Q: A glutamate on a helix of the target, flanked by a leucine and a methionine, offers a charge beside a greasy patch. The target is a DUF4440 domain-containing protein from Burkholderiaceae, and the binder is a nanobody.

The target sequence is MATHLTEQEQQVLMPLEALLEGIRRRDRDAMMAQVMPEGGATIIRAGRVLHYSLRALIERPFLEGDADEQIYDPVILIDHDIAVIWASYKFFLNGALHHWGTDVVNLVCQGDGKWLIAGIADNSRT

The starting nanobody is QVQLVESGGGLVQAEGSLRLSCLVSGDIPSIDSMGWYRQAPGKQREFVARIYSSGLTLYADSVRGRFTISKDNSKKTLYLQMGSLQPEDTAVYYCRLFAPGGYWGQGTQVTVSS

Co-folded model of the target and the binder:
Amino acid sequence: MATHLTEQEQQVLMPLEALLEGIRRRDRDAMMAQVMPEGGATIIRAGRVLHYSLRALIERPFLEGDADEQIYDPVILIDHDIAVIWASYKFFLNGALHHWGTDVVNLVCQGDGKWLIAGIADNSRT
Amino acid sequence: QVQLVESGGGLVQAEGSLRLSCLVSGDIPSIDSMGWYRQAPGKQREFVARIYSSGLTLYADSVRGRFTISKDNSKKTLYLQMGSLQPEDTAVYYCRLFAPGGYWGQGTQVTVSS
Repeated sequence: MATHLTEQEQQVLMPLEALLEGIRRRDRDAMMAQVMPEGGATIIRAGRVLHYSLRALIERPFLEGDADEQIYDPVILIDHDIAVIWASYKFFLNGALHHWGTDVVNLVCQGDGKWLIAGIADNSRT
Repeated sequence: QVQLVESGGGLVQAEGSLRLSCLVSGDIPSIDSMGWYRQAPGKQREFVARIYSSGLTLYADSVRGRFTISKDNSKKTLYLQMGSLQPEDTAVYYCRLFAPGGYWGQGTQVTVSS
């Protein structure tokens, strides 16, 4: 039995899915369109906490090879003009699982009703 | 190795319905998320619908309310029920498996005439 997202939940989730599709396509303009570029990214890797703006994160060199990040079973919480997505993710490089973890994504509703990613945090395991 | 084969496309009148199927064959240890994309002539491939492993479904705004994605794990088959079809839905429809390797089908043509 399929579980349907509300219209608002779908509007919140689509920017994240579009960002991840931009990674696969190596399309920085498409990725930048989904975020507030001055927002923060907090990346946990090998016990270190790394900080970027979302612009800086998107402008980093792409990994060599075919990169594909996918989220699974997202949980979406919304209060008026703020939202969070909590989702497990797997990152594939050249078709092989490279690392996995949890994406925590904050979003803000703009005056025109569009949701943008305002912050990202993730961790990583291998 | 994994193969995805779409079927069920064809020519249909506006306001009509079609049901697309995507059969997954090969050695897949677990059922992951799957989805449908489409590509109209001269345009980039665009997202249509996705079903996550939990059963949660996501739709492009242009098809929400008209299309229904579903899957039958026992048959290893993904479906797209398309209703209230319009000429702008004309495209080659592709299924995708969100498993290691990122598998795509060969596509099935849907043509909606006015």

How do they meet?

A: That glutamate is the target's Glu17, near Leu13 and Met14. The nanobody's CDR2 covers this patch, the target's N-terminus and the loop holding Asp73 and Pro74, while CDR3 lies by target Gln70 and Phe92. Numbering runs sequentially along each chain, not by an antibody scheme. All structures and binding changes here are computed, with nothing measured at the bench. Each design mutates the template, meaning the best nanobody so far, and is compared with it.

Q: What does Gly55Ile + Phe98Tyr do? In CDR2, Gly55 makes a backbone hydrogen bond with target Thr3, and in CDR3, Phe98 rests against target Gln70.

A: Predicted binding is about the same, so the template stays. Ile55 only grazes Thr3, and the binder's Ser54 loses its hold on target Asp73. Tyr98 keeps Gln70 and adds a backbone hydrogen bond to target Tyr72. Gains and losses may cancel.

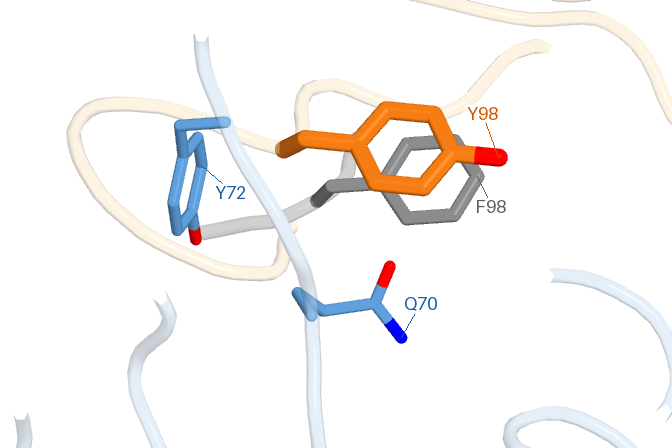
Phe98Tyr beside target Gln70 and Tyr72, with the old side chain gray, the new one orange and target residues blue. Here and below, any dashes link polar atoms that lie close in one sampled model; the description keeps to bonds found in a majority of the models.

Q: And Gly102Arg, at a CDR3 position with no steady target contact?

A: No real change in binding is predicted, and Gly102 stays. The arginine forms salt bridges with target Asp66 and Asp68 but also approaches target Arg24. Repulsion there, along with the cost of ordering a long side chain, may offset the new pairs.

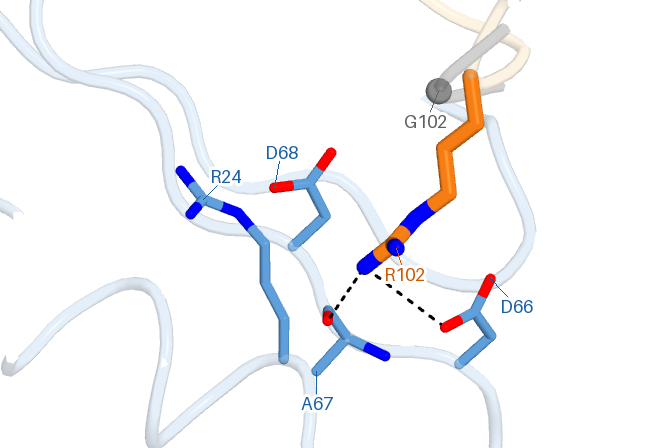
Gly102Arg with target Arg24, Asp66, Ala67 and Asp68.

Q: How about Tyr52Ile + Phe98Tyr? Tyr52 in CDR2 lies against target Leu13, Ile71 and Pro74 and hydrogen-bonds to Glu17, while Phe98 touches Gln70.

A: This design is predicted to bind much more weakly, with no reliable placement on the target. Since Tyr98 was tolerated earlier, suspicion falls on Ile52, which has neither a broad ring nor a hydroxyl.

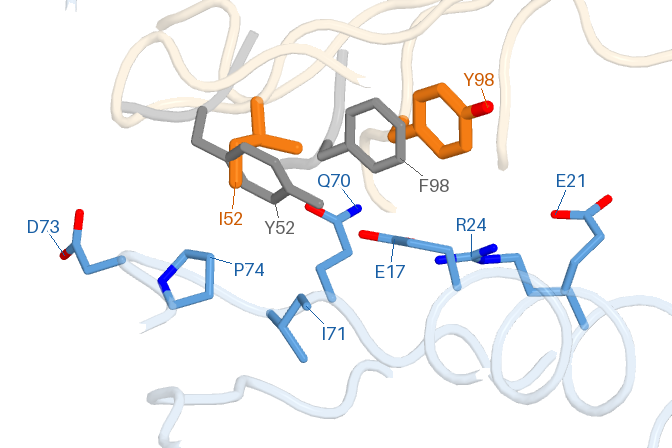
Tyr52Ile + Phe98Tyr with target residues including Glu17, Gln70, Ile71 and Pro74.

Q: What about Leu56Ile + Leu58Phe in CDR2? Leu56 touches target Thr3, Leu5 and Pro74, and Leu58 covers Gln10, Leu13, Met14 and Glu17.

A: The pair is predicted to bind more tightly and becomes the template. Ile56 keeps Thr3 and Leu5, and Phe58 covers the same helix residues as the leucine. In the binder's framework, Arg64 gains target Glu7 while Phe47 leaves Met14. A snugger hydrophobic fit is plausible, but neither mutation can be credited separately.

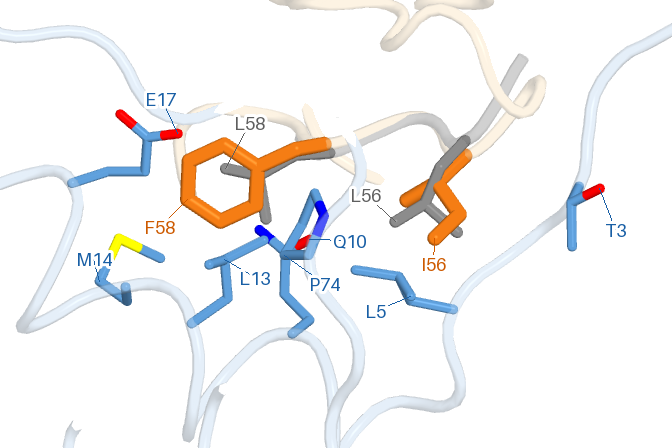
Leu56Ile + Leu58Phe with target Thr3, Leu5, Gln10, Leu13, Met14, Glu17 and Pro74.

Q: What happens with Tyr52Lys + Phe58His? Both original rings touch target Leu13 and Glu17.

A: Much weaker binding is predicted, and no trustworthy complex emerges. Lysine could in principle pair with Glu17, but both replacements are more polar and probably suit the hydrophobic patch poorly.

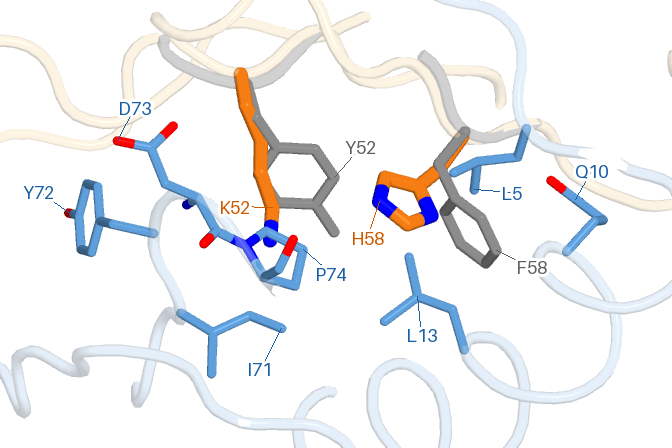
Tyr52Lys + Phe58His laid onto the template's pose, near target Leu5, Gln10, Leu13, Ile71 and Pro74.

Q: And Thr57Leu + Phe98Tyr? Thr57 in CDR2 hydrogen-bonds with the backbone of target Thr3, and Phe98 here touches Gln70 and Tyr72.

A: It is predicted to bind more tightly, and both mutations enter the template. Leu57 keeps the backbone pairing with Thr3 and adds contact with target Ala2, while Tyr98 retains only Gln70. The extra nonpolar contact at the N-terminus may help, though the two effects are not separated.

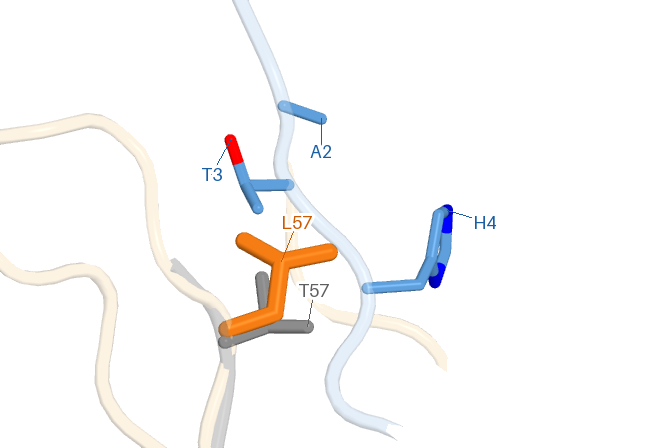
Thr57Leu beside target Ala2, Thr3 and His4.

Q: What does Phe58Leu do, restoring the original residue where the ring covers the target helix from Gln10 to Glu17?

A: Binding is predicted to stay about level, so Phe58 remains. Leucine reaches the same helix residues, and the binder's Phe47 regains Met14. Either hydrophobic side chain seems adequate, which suggests the ring was not essential to the earlier gain.

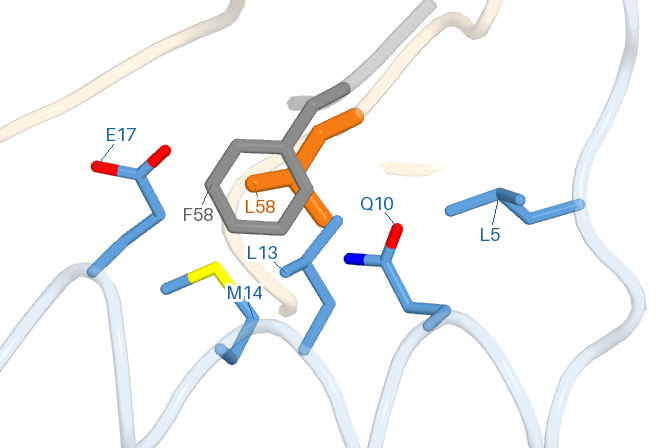
Phe58Leu with target Leu5, Gln10, Leu13, Met14 and Glu17.

Q: How about Gly55Asn + Tyr98Leu? Gly55 pairs with the backbone of target Thr3, and Tyr98 leans on Gln70.

A: The design is predicted to bind far more weakly and has no dependable pose. Losing the ring at 98 or disturbing the CDR2 turn could be responsible. Isoleucine was tolerated at 55 in another pair, so bulk alone is an unlikely explanation.

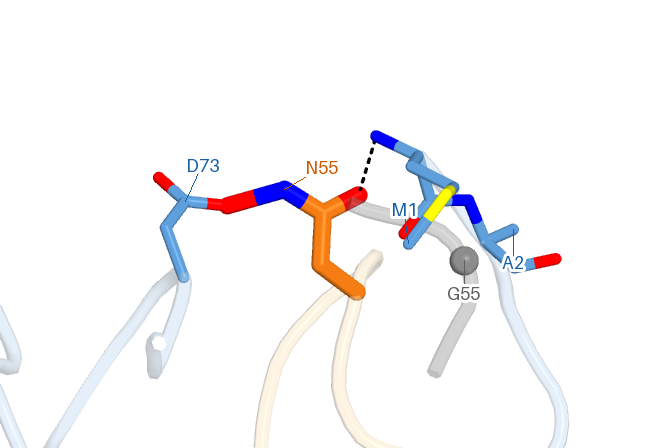
Gly55Asn near target Met1, Ala2 and Asp73.

Q: What about Ala99Gly in CDR3, where the alanine only brushes target Phe92?

A: This one is predicted to bind much more tightly and becomes the template. The backbone of Gly99 hydrogen-bonds to target Gln70, and the binder's framework Trp104 now meets target Arg24. Removing the methyl group probably lets the loop settle closer or adopt a more comfortable shape.

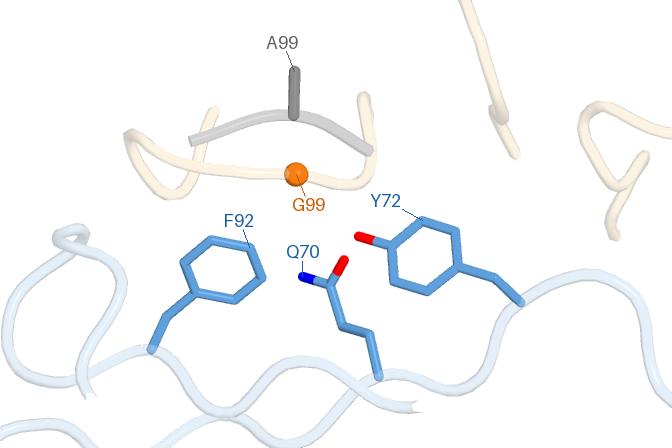
Ala99Gly with target Gln70, Tyr72 and Phe92.

Q: And Phe58Leu + Gly99Val? Phe58 covers the target helix around Met14, and Gly99 bonds to Gln70.

A: A large drop in binding is predicted. Leu58 keeps the helix contacts and Val99 keeps the hydrogen bond, but the binder's Trp104 leaves Arg24. Phe58Leu alone was neutral on the previous template, so the branched valine is the likelier cause, perhaps by restricting the loop.

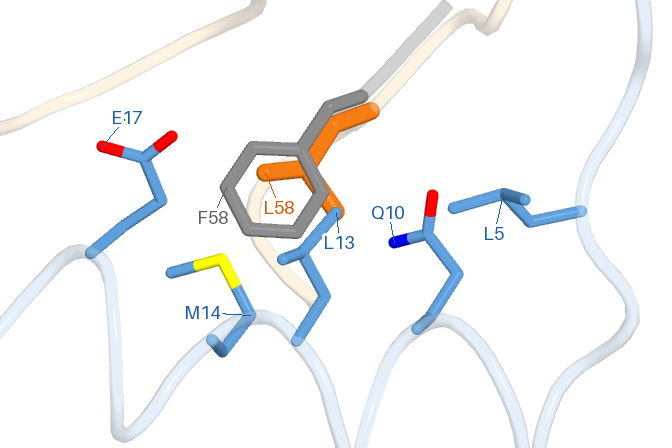
Phe58Leu against target Leu5, Gln10, Leu13, Met14 and Glu17.

Q: What happens with Arg50Ser? This CDR2 arginine forms a salt bridge with target Glu17 and hydrogen-bonds to the backbone of Ile71.

A: The nanobody is predicted to bind much more weakly. It shifts to a different pose, with Ser50 just skimming target Glu21. Serine lacks the charge and reach to link helix and strand, a link that apparently helps fix the orientation.

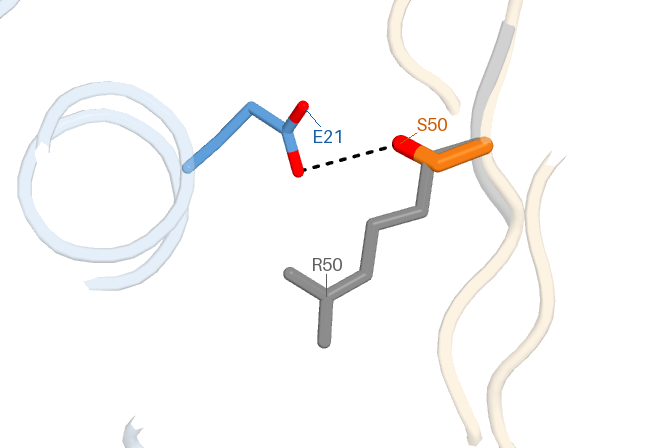
Arg50Ser near target Glu21, with the old binder laid onto the new pose.

Q: How about Tyr52His, at the ring that touches target Leu13, Ile71 and Pro74 and bonds to Glu17?

A: Predicted binding is far weaker. His52 still hydrogen-bonds to Glu17, but its contacts with the three nonpolar residues disappear. The hydrogen bond therefore seems insufficient without the larger, more hydrophobic ring.

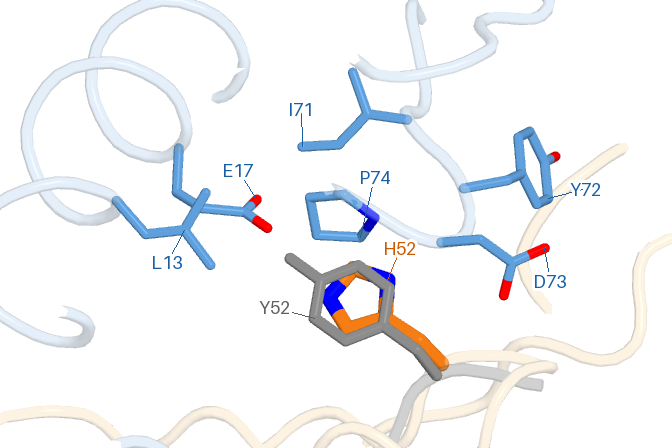
Tyr52His with target Leu13, Glu17, Ile71, Tyr72, Asp73 and Pro74.

Q: And Arg50His + Phe58Arg? Arg50 pairs with target Glu17, and Phe58 covers the helix beside it.

A: The pair is predicted to bind much more weakly, and its position on the target is unresolved. Histidine is short and mostly uncharged, and an arginine at 58 evidently does not compensate. It may also sit poorly over Leu13 and Met14.

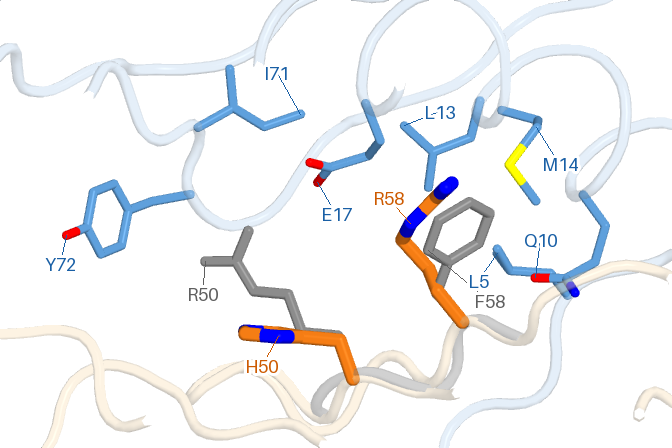
Arg50His + Phe58Arg laid onto the template's pose, near target Gln10, Leu13, Met14, Glu17 and Ile71.

Q: What does Tyr59Phe + Gly99Glu do? Both residues hydrogen-bond through their backbones, Tyr59 in CDR2 to target Gln10 and Gly99 to Gln70.

A: Much weaker binding is the prediction. Phe59 keeps its bond, and Glu99 gains a salt bridge with target Lys90. However, the binder's Pro100, Gly101 and Trp104 lose target Phe92, Gly95 and Arg24, respectively. A side chain at 99 probably displaces the loop, although Phe59 may contribute.

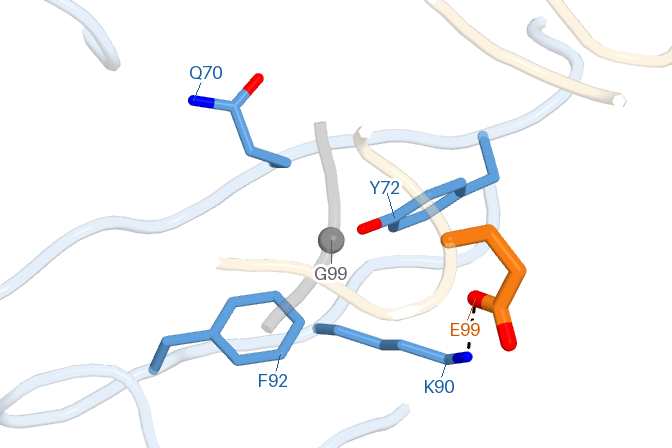
Gly99Glu with target Gln70, Tyr72, Lys90 and Phe92.

Q: What about Tyr52Arg + Ile56Arg? Both original residues touch target Pro74, with Tyr52 also on Leu13 and Ile56 on Leu5.

A: This design is predicted to bind far more weakly, with no credible docking arrangement. Despite the acidic residues nearby, these positions face largely nonpolar surface, where burying charges is likely costly.

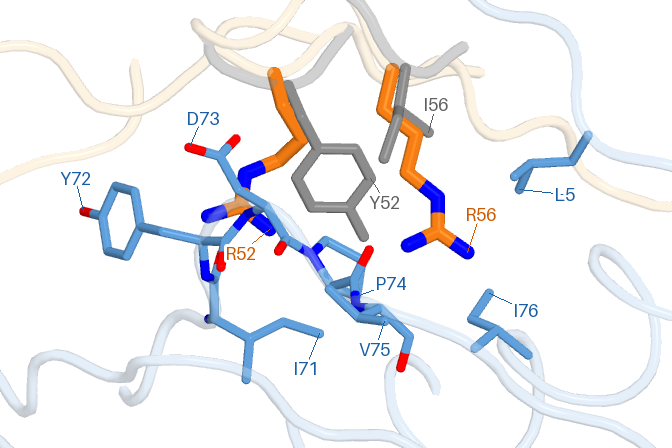
Tyr52Arg + Ile56Arg laid onto the template's pose, near target Leu5, Ile71, Asp73 and Pro74.

Q: How about Phe58Arg + Pro100Ala? Phe58 covers target Leu13 and Met14, and Pro100 in CDR3 sits against target Phe92.

A: Binding is predicted to weaken sharply. Arg58 makes a salt bridge with Glu17 but gives up Leu13 and Met14. Ala100 hardly reaches Phe92, and the binder's Gly101 loses its bond with target Gly95. The new charge pair seems a poor trade for the packing lost at both sites.

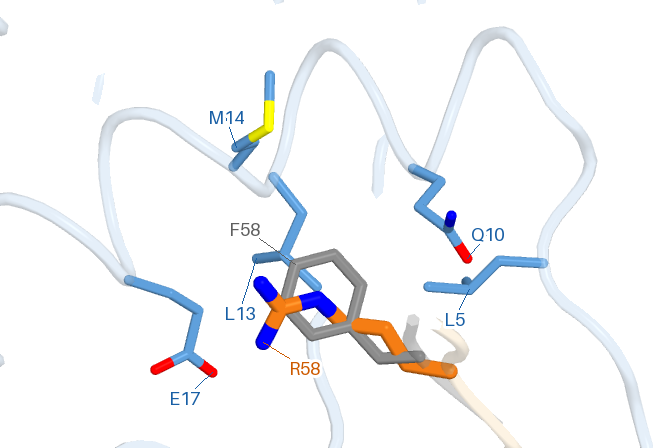
Phe58Arg with target Leu5, Gln10, Leu13, Met14 and Glu17.

Q: And Ser53Arg + Gly55Ala in CDR2? Ser53 hydrogen-bonds to target Asp73, and Gly55 to Thr3.

A: It is predicted to bind much more weakly, and no convincing complex forms. Arginine complements aspartate in charge but may be too long for the space serine occupies. Alanine's share of the loss is unknown.

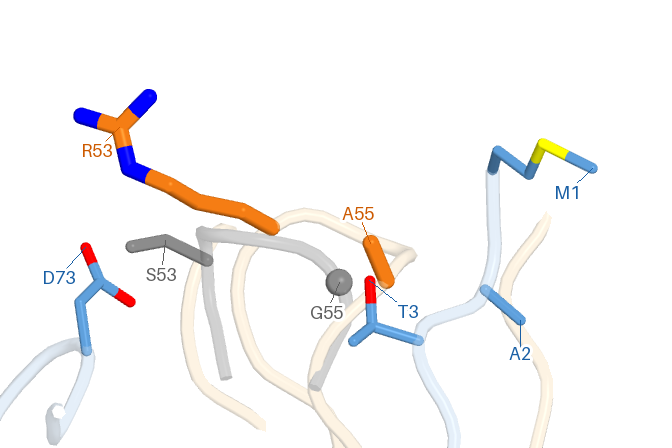
Ser53Arg + Gly55Ala laid onto the template's pose, near target Met1, Ala2, Thr3 and Asp73.

Q: What happens with Ser54Gln? This CDR2 serine hydrogen-bonds to target Asp73 through both its backbone and its side chain.

A: Predicted binding is essentially unchanged, and Ser54 stays. Gln54 keeps the backbone bond and still lies against Asp73, so the lost side-chain bond appears dispensable.

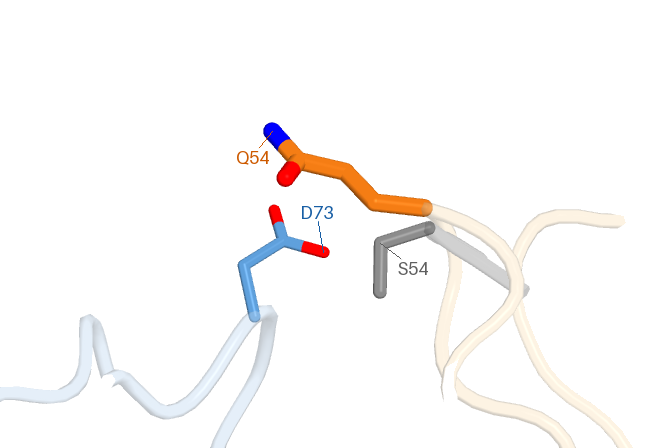
Ser54Gln beside target Asp73.

Q: What does Tyr52Arg + Phe58Ile do? The two rings share target Leu13 and Glu17.

A: Far weaker binding is predicted, without a reliable pose. Isoleucine preserves the hydrophobic character at 58, so Arg52 is the stronger suspect, in line with the other replacements of Tyr52. The pair leaves Ile58 itself unjudged.

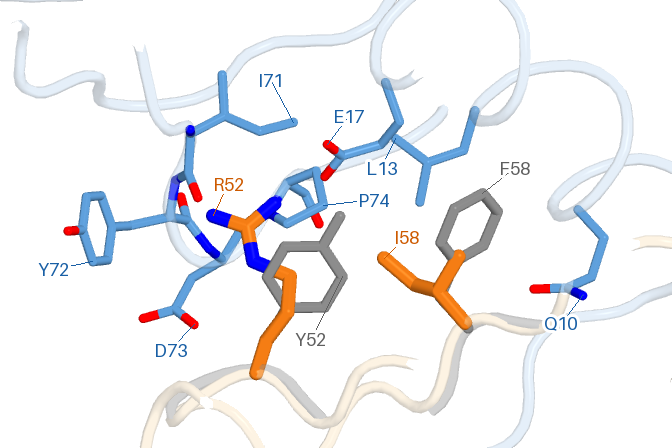
Tyr52Arg + Phe58Ile laid onto the template's pose, near target Gln10, Leu13, Glu17, Ile71 and Pro74.

Q: Which design comes out best overall?

A: The one carrying Leu56Ile + Thr57Leu + Leu58Phe + Phe98Tyr + Ala99Gly. It is predicted to bind much more tightly than the starting nanobody, with a confidently modelled interface.

Its sequence is QVQLVESGGGLVQAEGSLRLSCLVSGDIPSIDSMGWYRQAPGKQREFVARIYSSGILFYADSVRGRFTISKDNSKKTLYLQMGSLQPEDTAVYYCRLYGPGGYWGQGTQVTVSS

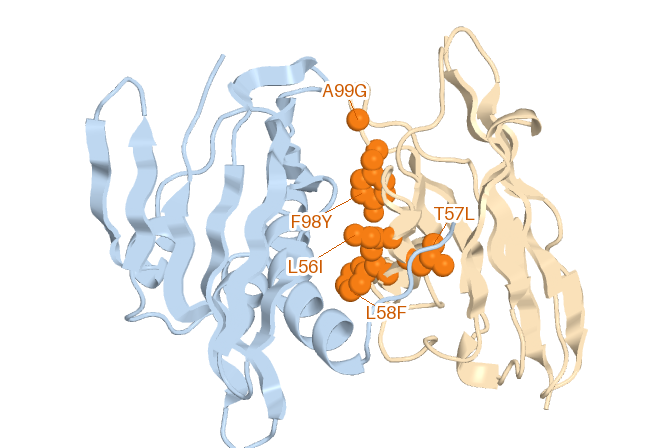
The whole final complex, with the target pale blue, the binder pale orange and side chains that differ from the start as orange spheres.

Q: What does this target want from a binder?

A: The predictions favor a CDR2 that satisfies target Glu17 while covering the nonpolar surface around it. Binder position 50 needs arginine's reach and charge, and 52 needs tyrosine's combination of ring and hydroxyl. At 58, phenylalanine or leucine suits the helix. Ile56 and Leu57 suit the target's N-terminus, with the binder's backbone pairing to Thr3. Serine at 53 serves target Asp73, while 54 also accepts glutamine.

In CDR3, the predictions favor glycine at 99, the largest single gain, between an aromatic residue at 98 against target Gln70 and Pro100 against target Phe92, though those two neighbors were only changed in pairs.

They disfavor shortening Arg50, replacing Tyr52, adding a side chain at 99 and putting charges on the hydrophobic patch. New salt bridges from binder positions 58, 99 and 102 never come with tighter predicted binding, so close packing and a well-seated loop look like the better priorities.